# Editing a nanobody against HypA

The target is the bacterial hydrogenase maturation nickel metallochaperone HypA.

Target sequence: MHQGCDGSFGGGAGVVDKLRMMGYSGMAMPVETRLVCEGCGTSFQMKTMEDRCPQCGMVYGVTPCHAHDPRSIQAAGIGY

Starting nanobody, numbered sequentially rather than by an antibody scheme: DVQLVESGGGLVQAGGSLRLSCAASGFTSNTVILYWGRQAPGKGREWVSGIWIKTGSTYYASSVKGRFTISRDNAKNTLYLQMNNLKPEDTALYYCATIVPRSDDSDDFVAYWGQGTQVTVSS

Predicted starting complex, target first:
Amino acid sequence: MHQGCDGSFGGGAGVVDKLRMMGYSGMAMPVETRLVCEGCGTSFQMKTMEDRCPQCGMVYGVTPCHAHDPRSIQAAGIGY
Amino acid sequence: DVQLVESGGGLVQAGGSLRLSCAASGFTSNTVILYWGRQAPGKGREWVSGIWIKTGSTYYASSVKGRFTISRDNAKNTLYLQMNNLKPEDTALYYCATIVPRSDDSDDFVAYWGQGTQVTVSS
Repeated sequence: MHQGCDGSFGGGAGVVDKLRMMGYSGMAMPVETRLVCEGCGTSFQMKTMEDRCPQCGMVYGVTPCHAHDPRSIQAAGIGY
Repeated sequence: DVQLVESGGGLVQAGGSLRLSCAASGFTSNTVILYWGRQAPGKGREWVSGIWIKTGSTYYASSVKGRFTISRDNAKNTLYLQMNNLKPEDTALYYCATIVPRSDDSDDFVAYWGQGTQVTVSS
């Protein structure tokens, strides 16, 4: 395996692509959600279905169907 | 089949109010969200406000928070959007919509939306 230089994770890019296609990237999260960025360790609040780490730019996504479960939030990659 | 029919749009002066209604039918027990979106001419769709069905939580886009109120009448299967202090930039086709999972175990989802009702705010 070549670990992507951008820190990509399986499945997260697909979630973010679907959100962008449907226009849901800006839909608010249903619960207050705090993440520790997998790329740089920064703690930040995820405010919308697609959001990004303010420090390194790691993009995160979750579908509306699973937005209440923080374990369903997936990284798409830095700068995705 | 999910069906969504909007009404209540029209022409209104800036600062005025309108109340939109969405008659909804054909919902399944796994409906995730009911929401209002809008599309201004030459622009993409914008999410406006929604109700998460399981929790009843309501959310608003920052551009409308404090001016718009979403509500639902479960007995009539009707979603409402009360729009106050309307501005010319609120001019758009307003549609109600719903999201359901594609299957019970899927992250994938399907959206349904109505044809919309036009809101035009003159200055």

Every structure and binding outcome here comes from computation rather than experiment.

## Asp107Met + Asp108Gln

Q: Does Asp107Met + Asp108Gln, in CDR3, gain or lose affinity against the starting nanobody, our first reference?

A: It loses predicted affinity. In the reference, Asp107 hydrogen-bonds to target Thr63 and His66, and Asp108 forms a salt bridge with target Lys18. The candidate cannot be placed reliably, so the cost of removing these acids is only inferred.

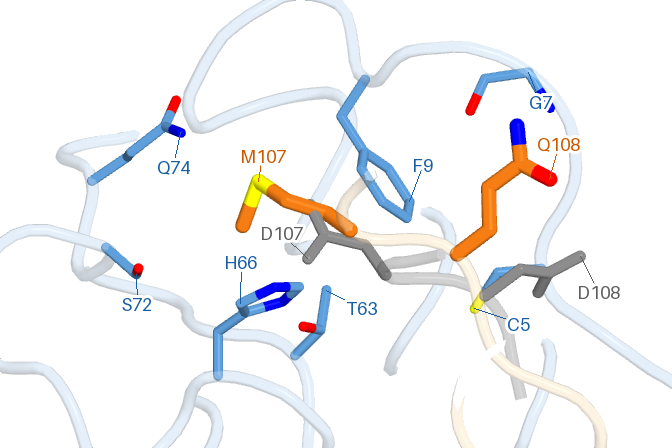
Asp107Met + Asp108Gln near target Phe9, Thr63 and His66, with old side chains gray, new ones orange and target residues blue. These views use one predicted model apiece and draw its polar contacts as dashes; the description keeps to bonds found in a majority of the models.

## Val32Ala + Trp52Glu

Q: Is Val32Ala + Trp52Glu likely to make the binder stickier?

A: No, it is predicted to be far less sticky. Val32 in CDR1 rests on target Cys65, while Trp52 in CDR2 covers target Met27, Pro30, Met49, Pro64 and His68. No trustworthy pose emerges, but a charge probably suits this largely nonpolar patch poorly.

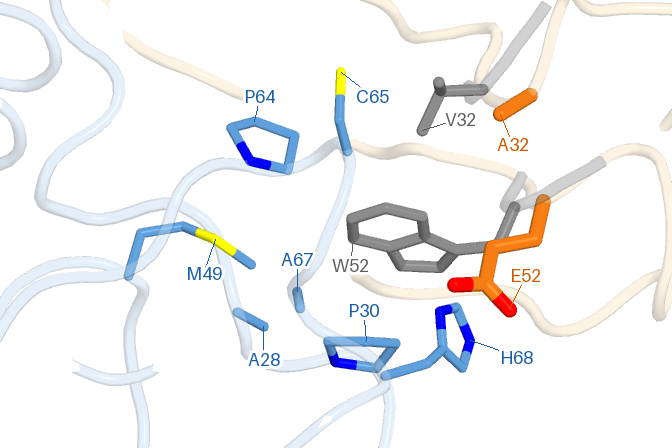
Val32Ala + Trp52Glu laid onto the reference pose, near target Pro30, Met49, Pro64 and Cys65.

## Trp52Ile + Asp108Tyr

Q: Does Trp52Ile + Asp108Tyr strengthen, weaken or preserve binding?

A: It weakens it greatly, by this prediction, and leaves the pose uncertain. Isoleucine is nonpolar but lacks tryptophan's broad face, and tyrosine cannot form a salt bridge with target Lys18. Either edit could be responsible.

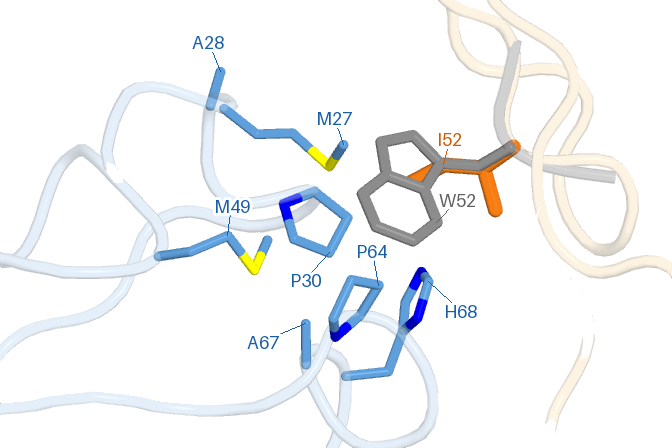
Trp52Ile laid onto the reference pose, near target Met27, Pro30, Met49 and Pro64.

## Thr55Val + Thr58Ile

Q: Does Thr55Val + Thr58Ile, in CDR2, gain or lose affinity?

A: It gains a great deal of predicted affinity and becomes the reference. Thr55 only grazes target His68, whereas Val55 settles against target Val31, a plausible nonpolar match. Position 58 makes no lasting contact either way. Binder Ser57 gains a hydrogen bond to the target Pro30 backbone and binder Ala111 meets target Tyr24, though binder Trp52 leaves target His68. Neither edit can take sole credit.

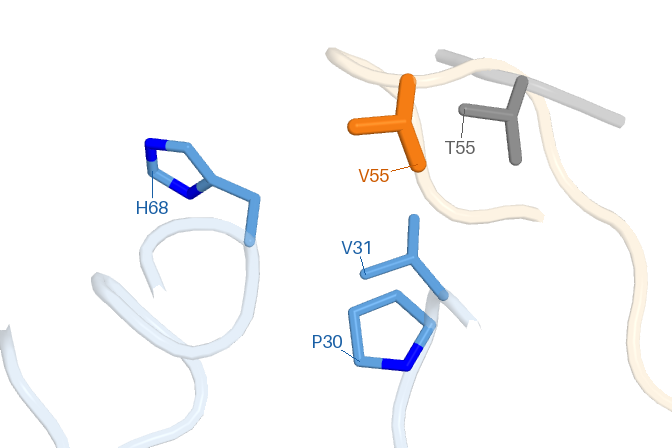
Thr55Val near target Pro30, Val31 and His68.

## Asp108Val

Q: Is Asp108Val likely to make the binder stickier?

A: No, it is expected to be much less sticky. Valine touches target Asp6 but gives up the salt bridge to target Lys18. The backbones of binder Asp107 and Phe109 also lose their hydrogen bonds to target Thr63 and Lys18, suggesting that Asp108 anchors this stretch of CDR3.

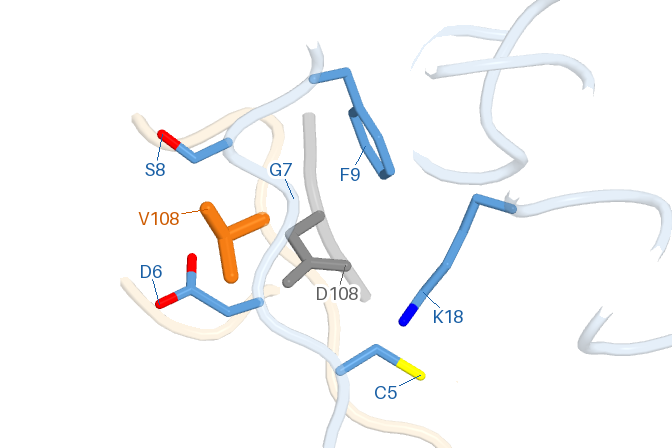
Asp108Val near target Asp6, Phe9 and Lys18.

## Ala111Asn

Q: What is your estimate for Ala111Asn in CDR3: stronger, weaker or unchanged binding?

A: Far weaker, as computed. Asparagine keeps alanine's contact with target Tyr24 and adds a hydrogen bond to it. However, binder Asp107 and Phe109 lose their backbone hydrogen bonds, and Asp107 stops packing against target His66. The new bond may come at the expense of the loop's fit.

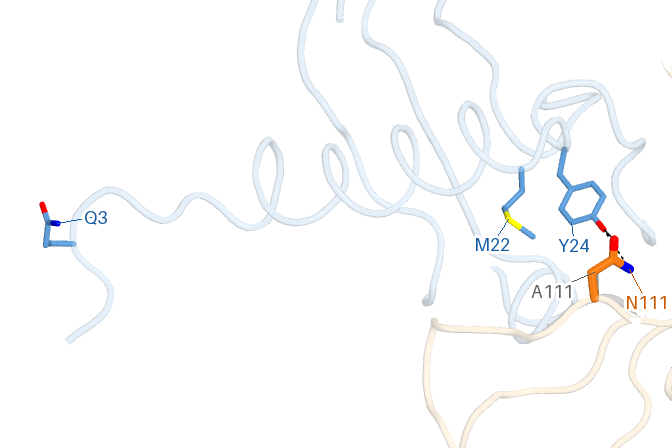
Ala111Asn near target Met22 and Tyr24.

## Val110Phe + Ala111Asp

Q: Does Val110Phe + Ala111Asp gain or lose affinity?

A: It gains predicted affinity, and both edits enter the reference. Asp111 lies against target Tyr24 and hydrogen-bonds to it, this time without costing the loop its other bonds. Binder Tyr35 also reaches target Met27. Position 110 has no persistent target contact before or after, but could contribute indirectly.

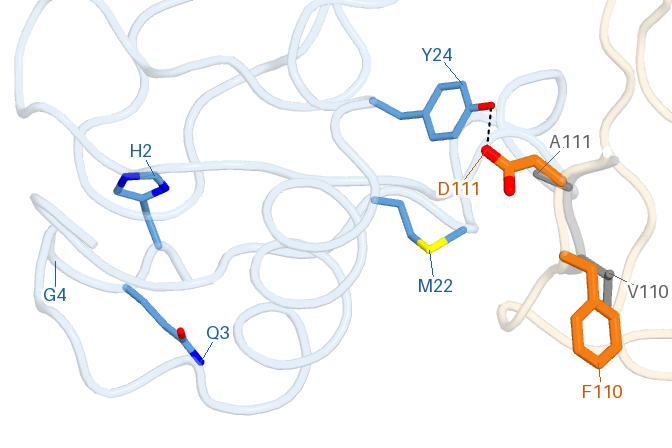
Val110Phe + Ala111Asp near target Gln3, Met22 and Tyr24.

## Ser106Val

Q: Is Ser106Val, in CDR3, likely to make the binder stickier?

A: No, it is modelled as far less sticky. Serine just brushes target Cys65 and His66, while valine leans on His66 and hydrogen-bonds through its backbone to target Thr63 and His66. But binder Asp107 loses its own bond to Thr63, and binder Val32 leaves target Pro64. The new contacts seem to displace more useful ones.

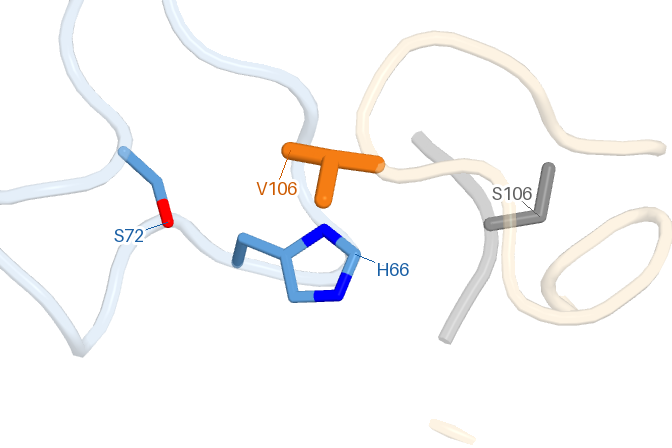
Ser106Val near target His66 and Ser72.

## Asp105Ser + Asp107Leu

Q: Would Asp105Ser + Asp107Leu strengthen, weaken or preserve binding?

A: It sharply weakens predicted binding. Leu107 only skims target Thr63 and His66, where aspartate makes hydrogen bonds, and position 105 loses its faint contact with His66. The lost bonds are the likelier cause, though the edits are not separated.

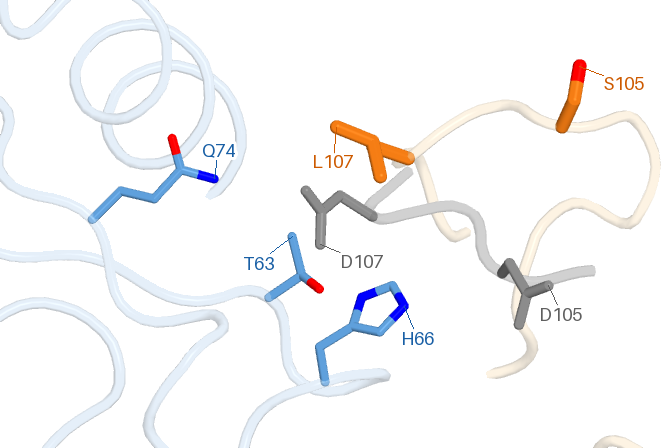
Asp105Ser + Asp107Leu near target Thr63, His66 and Gln74.

## Ile99Arg

Q: Does Ile99Arg, in CDR3, gain or lose affinity?

A: It loses much of its predicted affinity. Ile99 nestles among target Tyr24, Met27 and Pro64. A long, charged side chain probably fits badly there, although there is no dependable pose to inspect.

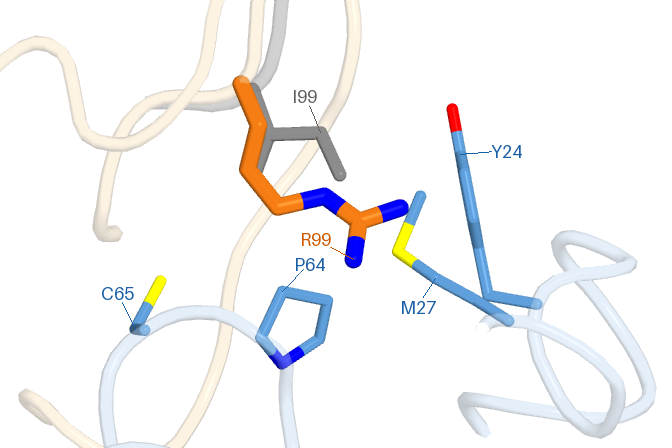
Ile99Arg laid onto the reference pose, near target Tyr24, Met27 and Pro64.

## Asp107Ser + Asp111Ser

Q: Is Asp107Ser + Asp111Ser likely to make the binder stickier?

A: No, the prediction is far less sticky, with no reliable placement. The aspartates hydrogen-bond to target Thr63, His66 and Tyr24. Serines are polar too, but may lack the reach or charge to stand in for them.

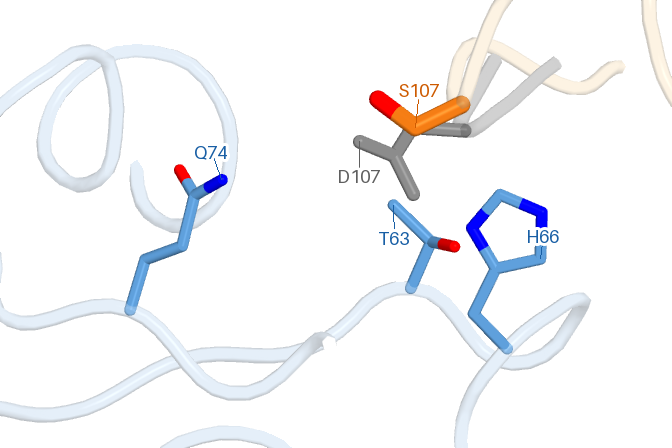
Asp107Ser near target Thr63, His66 and Gln74.

## Asp111Gly

Q: Does Asp111Gly strengthen, weaken or preserve binding?

A: It weakens it, by this prediction. Glycine hardly reaches target Met22 and Tyr24, and aspartate's hydrogen bond disappears. Binder Tyr35 also loses target Tyr24 and Met27, so Asp111 may help hold that cluster together.

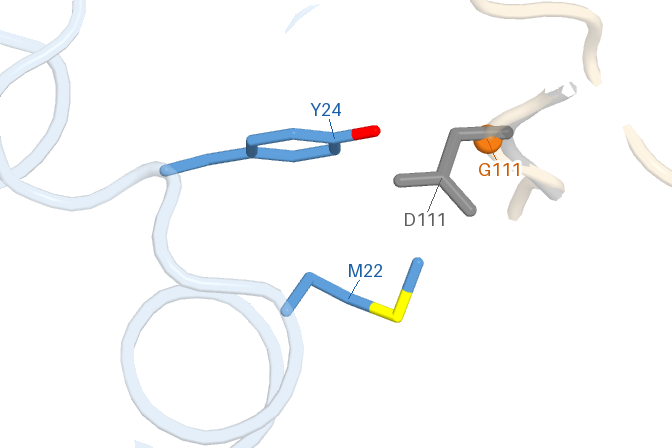
Asp111Gly near target Met22 and Tyr24, with the old binder laid onto the new pose.

## Val55Thr + Asp111Ala

Q: Does Val55Thr + Asp111Ala, which restores two starting residues, gain or lose affinity?

A: Computed affinity falls steeply. Position 55, which in the current reference contacts target His68, keeps that contact. Ala111 still touches target Tyr24 but lacks the hydrogen bond. Binder Tyr35 and Ile99 leave target Met27, and binder Ser57 loses its bond to target Pro30. At least one of Val55 and Asp111 appears to matter.

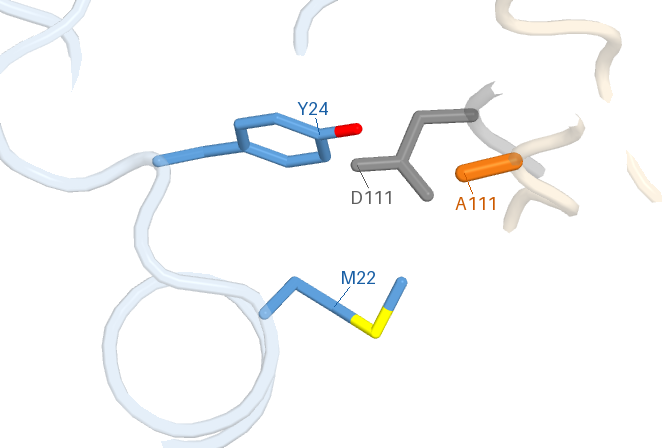
Asp111Ala near target Met22 and Tyr24.

## Phe109His

Q: Is Phe109His, in CDR3, likely to make the binder stickier?

A: No, it is predicted to be much less sticky. Phenylalanine spans target Lys18, Met22, Tyr24, Thr63, Pro64 and Cys65, of which histidine keeps only Cys65. Binder Tyr35 also loses target Tyr24 and Met27. A smaller, more polar ring seems unable to fill this site.

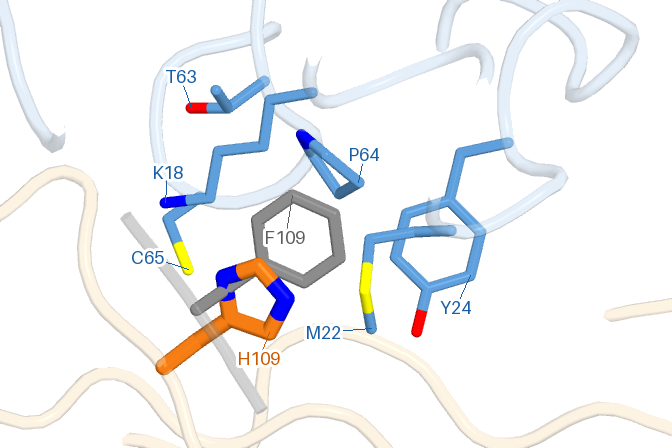
Phe109His near target Lys18, Met22, Tyr24, Pro64 and Cys65.

## Thr31Val

Q: What is your estimate for Thr31Val in CDR1: stronger, weaker or unchanged binding?

A: Stronger, as computed, and this candidate becomes the reference. The edit swaps a hydroxyl for a methyl group. Neither residue steadily touches the target, so the contacts do not explain the gain.

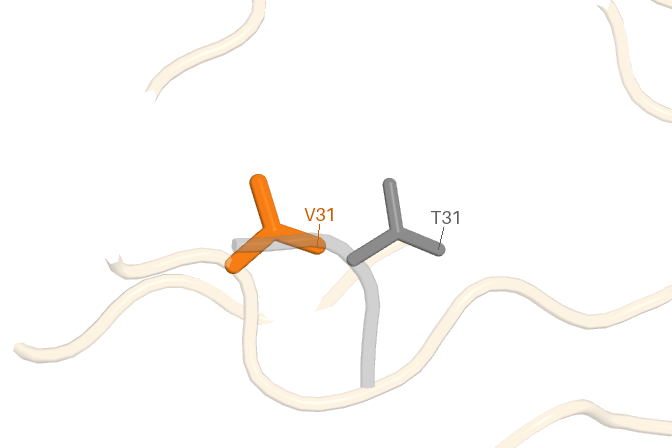
Thr31Val, with no target residue close enough to draw.

## Ser57Tyr + Asp111Thr

Q: Does Ser57Tyr + Asp111Thr gain or lose affinity?

A: It loses predicted affinity by a wide margin. Tyr57 rests on target Pro30 instead of bonding to its backbone. Thr111 keeps the hydrogen bond to target Tyr24 but not the packing. Binder Val32, Tyr35 and Trp47 shed contacts, which new ones from binder Ile33 and Trp113 apparently fail to offset.

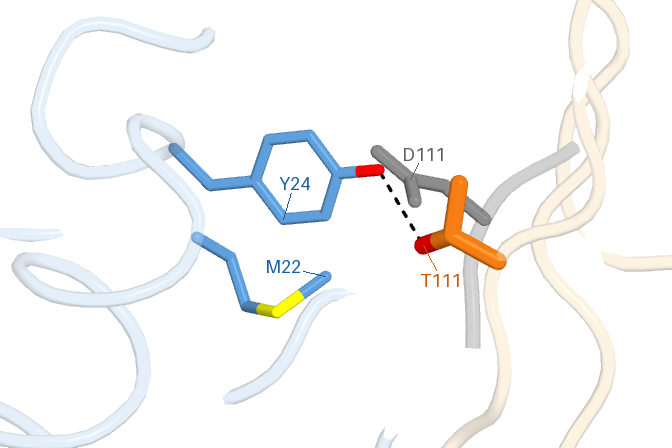
Asp111Thr near target Met22 and Tyr24.

## Ile99Thr + Asp105Gly

Q: Is Ile99Thr + Asp105Gly likely to make the binder stickier?

A: No, it is expected to be far less sticky. Thr99 adds a hydrogen bond to target Tyr24 but loses target Met27. Position 105 trades its light touch on target His66 for a backbone bond with target Gly7. The pose shifts, and binder Tyr35 and Trp47 lose packing around target Tyr24, which may outweigh the added bonds.

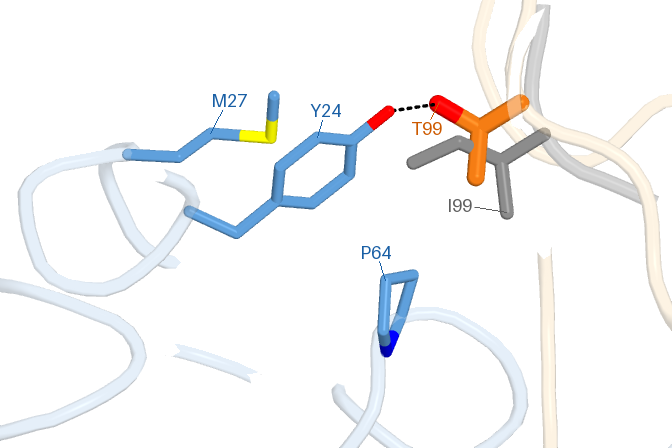
Ile99Thr near target Tyr24, Met27 and Pro64.

## Asp108Ser

Q: Would Asp108Ser strengthen, weaken or preserve binding?

A: It weakens modelled binding. Serine hydrogen-bonds to the backbone of target Cys5 and Asp6, but gives up contact with target Phe9 and the salt bridge to target Lys18. Binder Asp107 again loses its bond to target Thr63. As with valine, new contacts seem not to replace the charge pair.

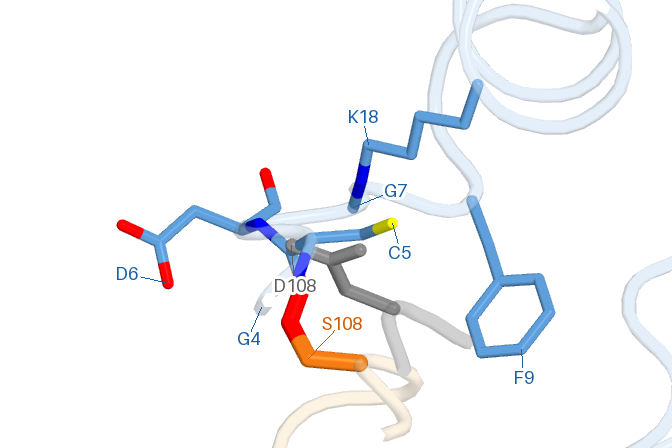
Asp108Ser near target Cys5, Asp6, Phe9 and Lys18.

## Thr31Val + Thr55Val + Thr58Ile + Val110Phe + Ala111Asp

The best design carries these five edits. It is predicted to bind far better than the starting nanobody, and its interface is modelled with confidence.

Final sequence: DVQLVESGGGLVQAGGSLRLSCAASGFTSNVVILYWGRQAPGKGREWVSGIWIKVGSIYYASSVKGRFTISRDNAKNTLYLQMNNLKPEDTALYYCATIVPRSDDSDDFFDYWGQGTQVTVSS

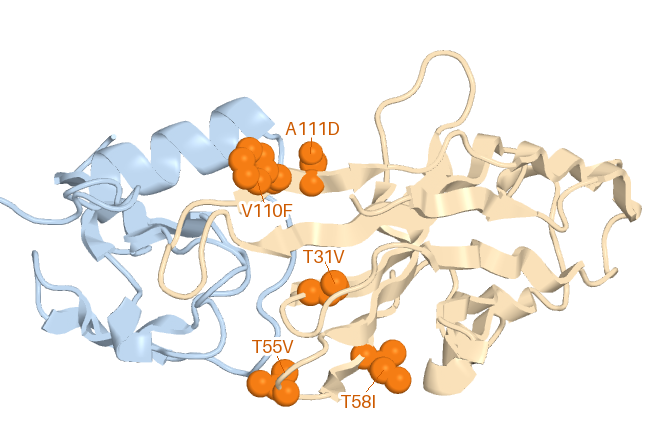
The final complex, with the target pale blue, the binder pale orange and side chains that differ from the start as orange spheres.

## What HypA wants from a binder

The predictions favor a nonpolar core: a large hydrophobic ring at binder position 109, isoleucine at 99 and probably tryptophan at 52, which is only edited in pairs. Together with binder Tyr35 and framework Trp47, these cover target Met22, Tyr24, Met27, Pro30 and Pro64.

Around that core, they favor specific polar partners: binder Asp108 for target Lys18, Asp107 for target Thr63 and His66, Asp111 for target Tyr24 and, less certainly, Ser57 for the target Pro30 backbone. Binder Val31 is favored for reasons the contacts do not reveal, while Val55, Ile58 and Phe110 are supported only in combination with other edits.

The predictions argue against putting charged or smaller polar side chains in the core, neutralizing the aspartates at 107, 108 and 111, or adding a hydrogen bond at the cost of the contacts CDR3 already makes.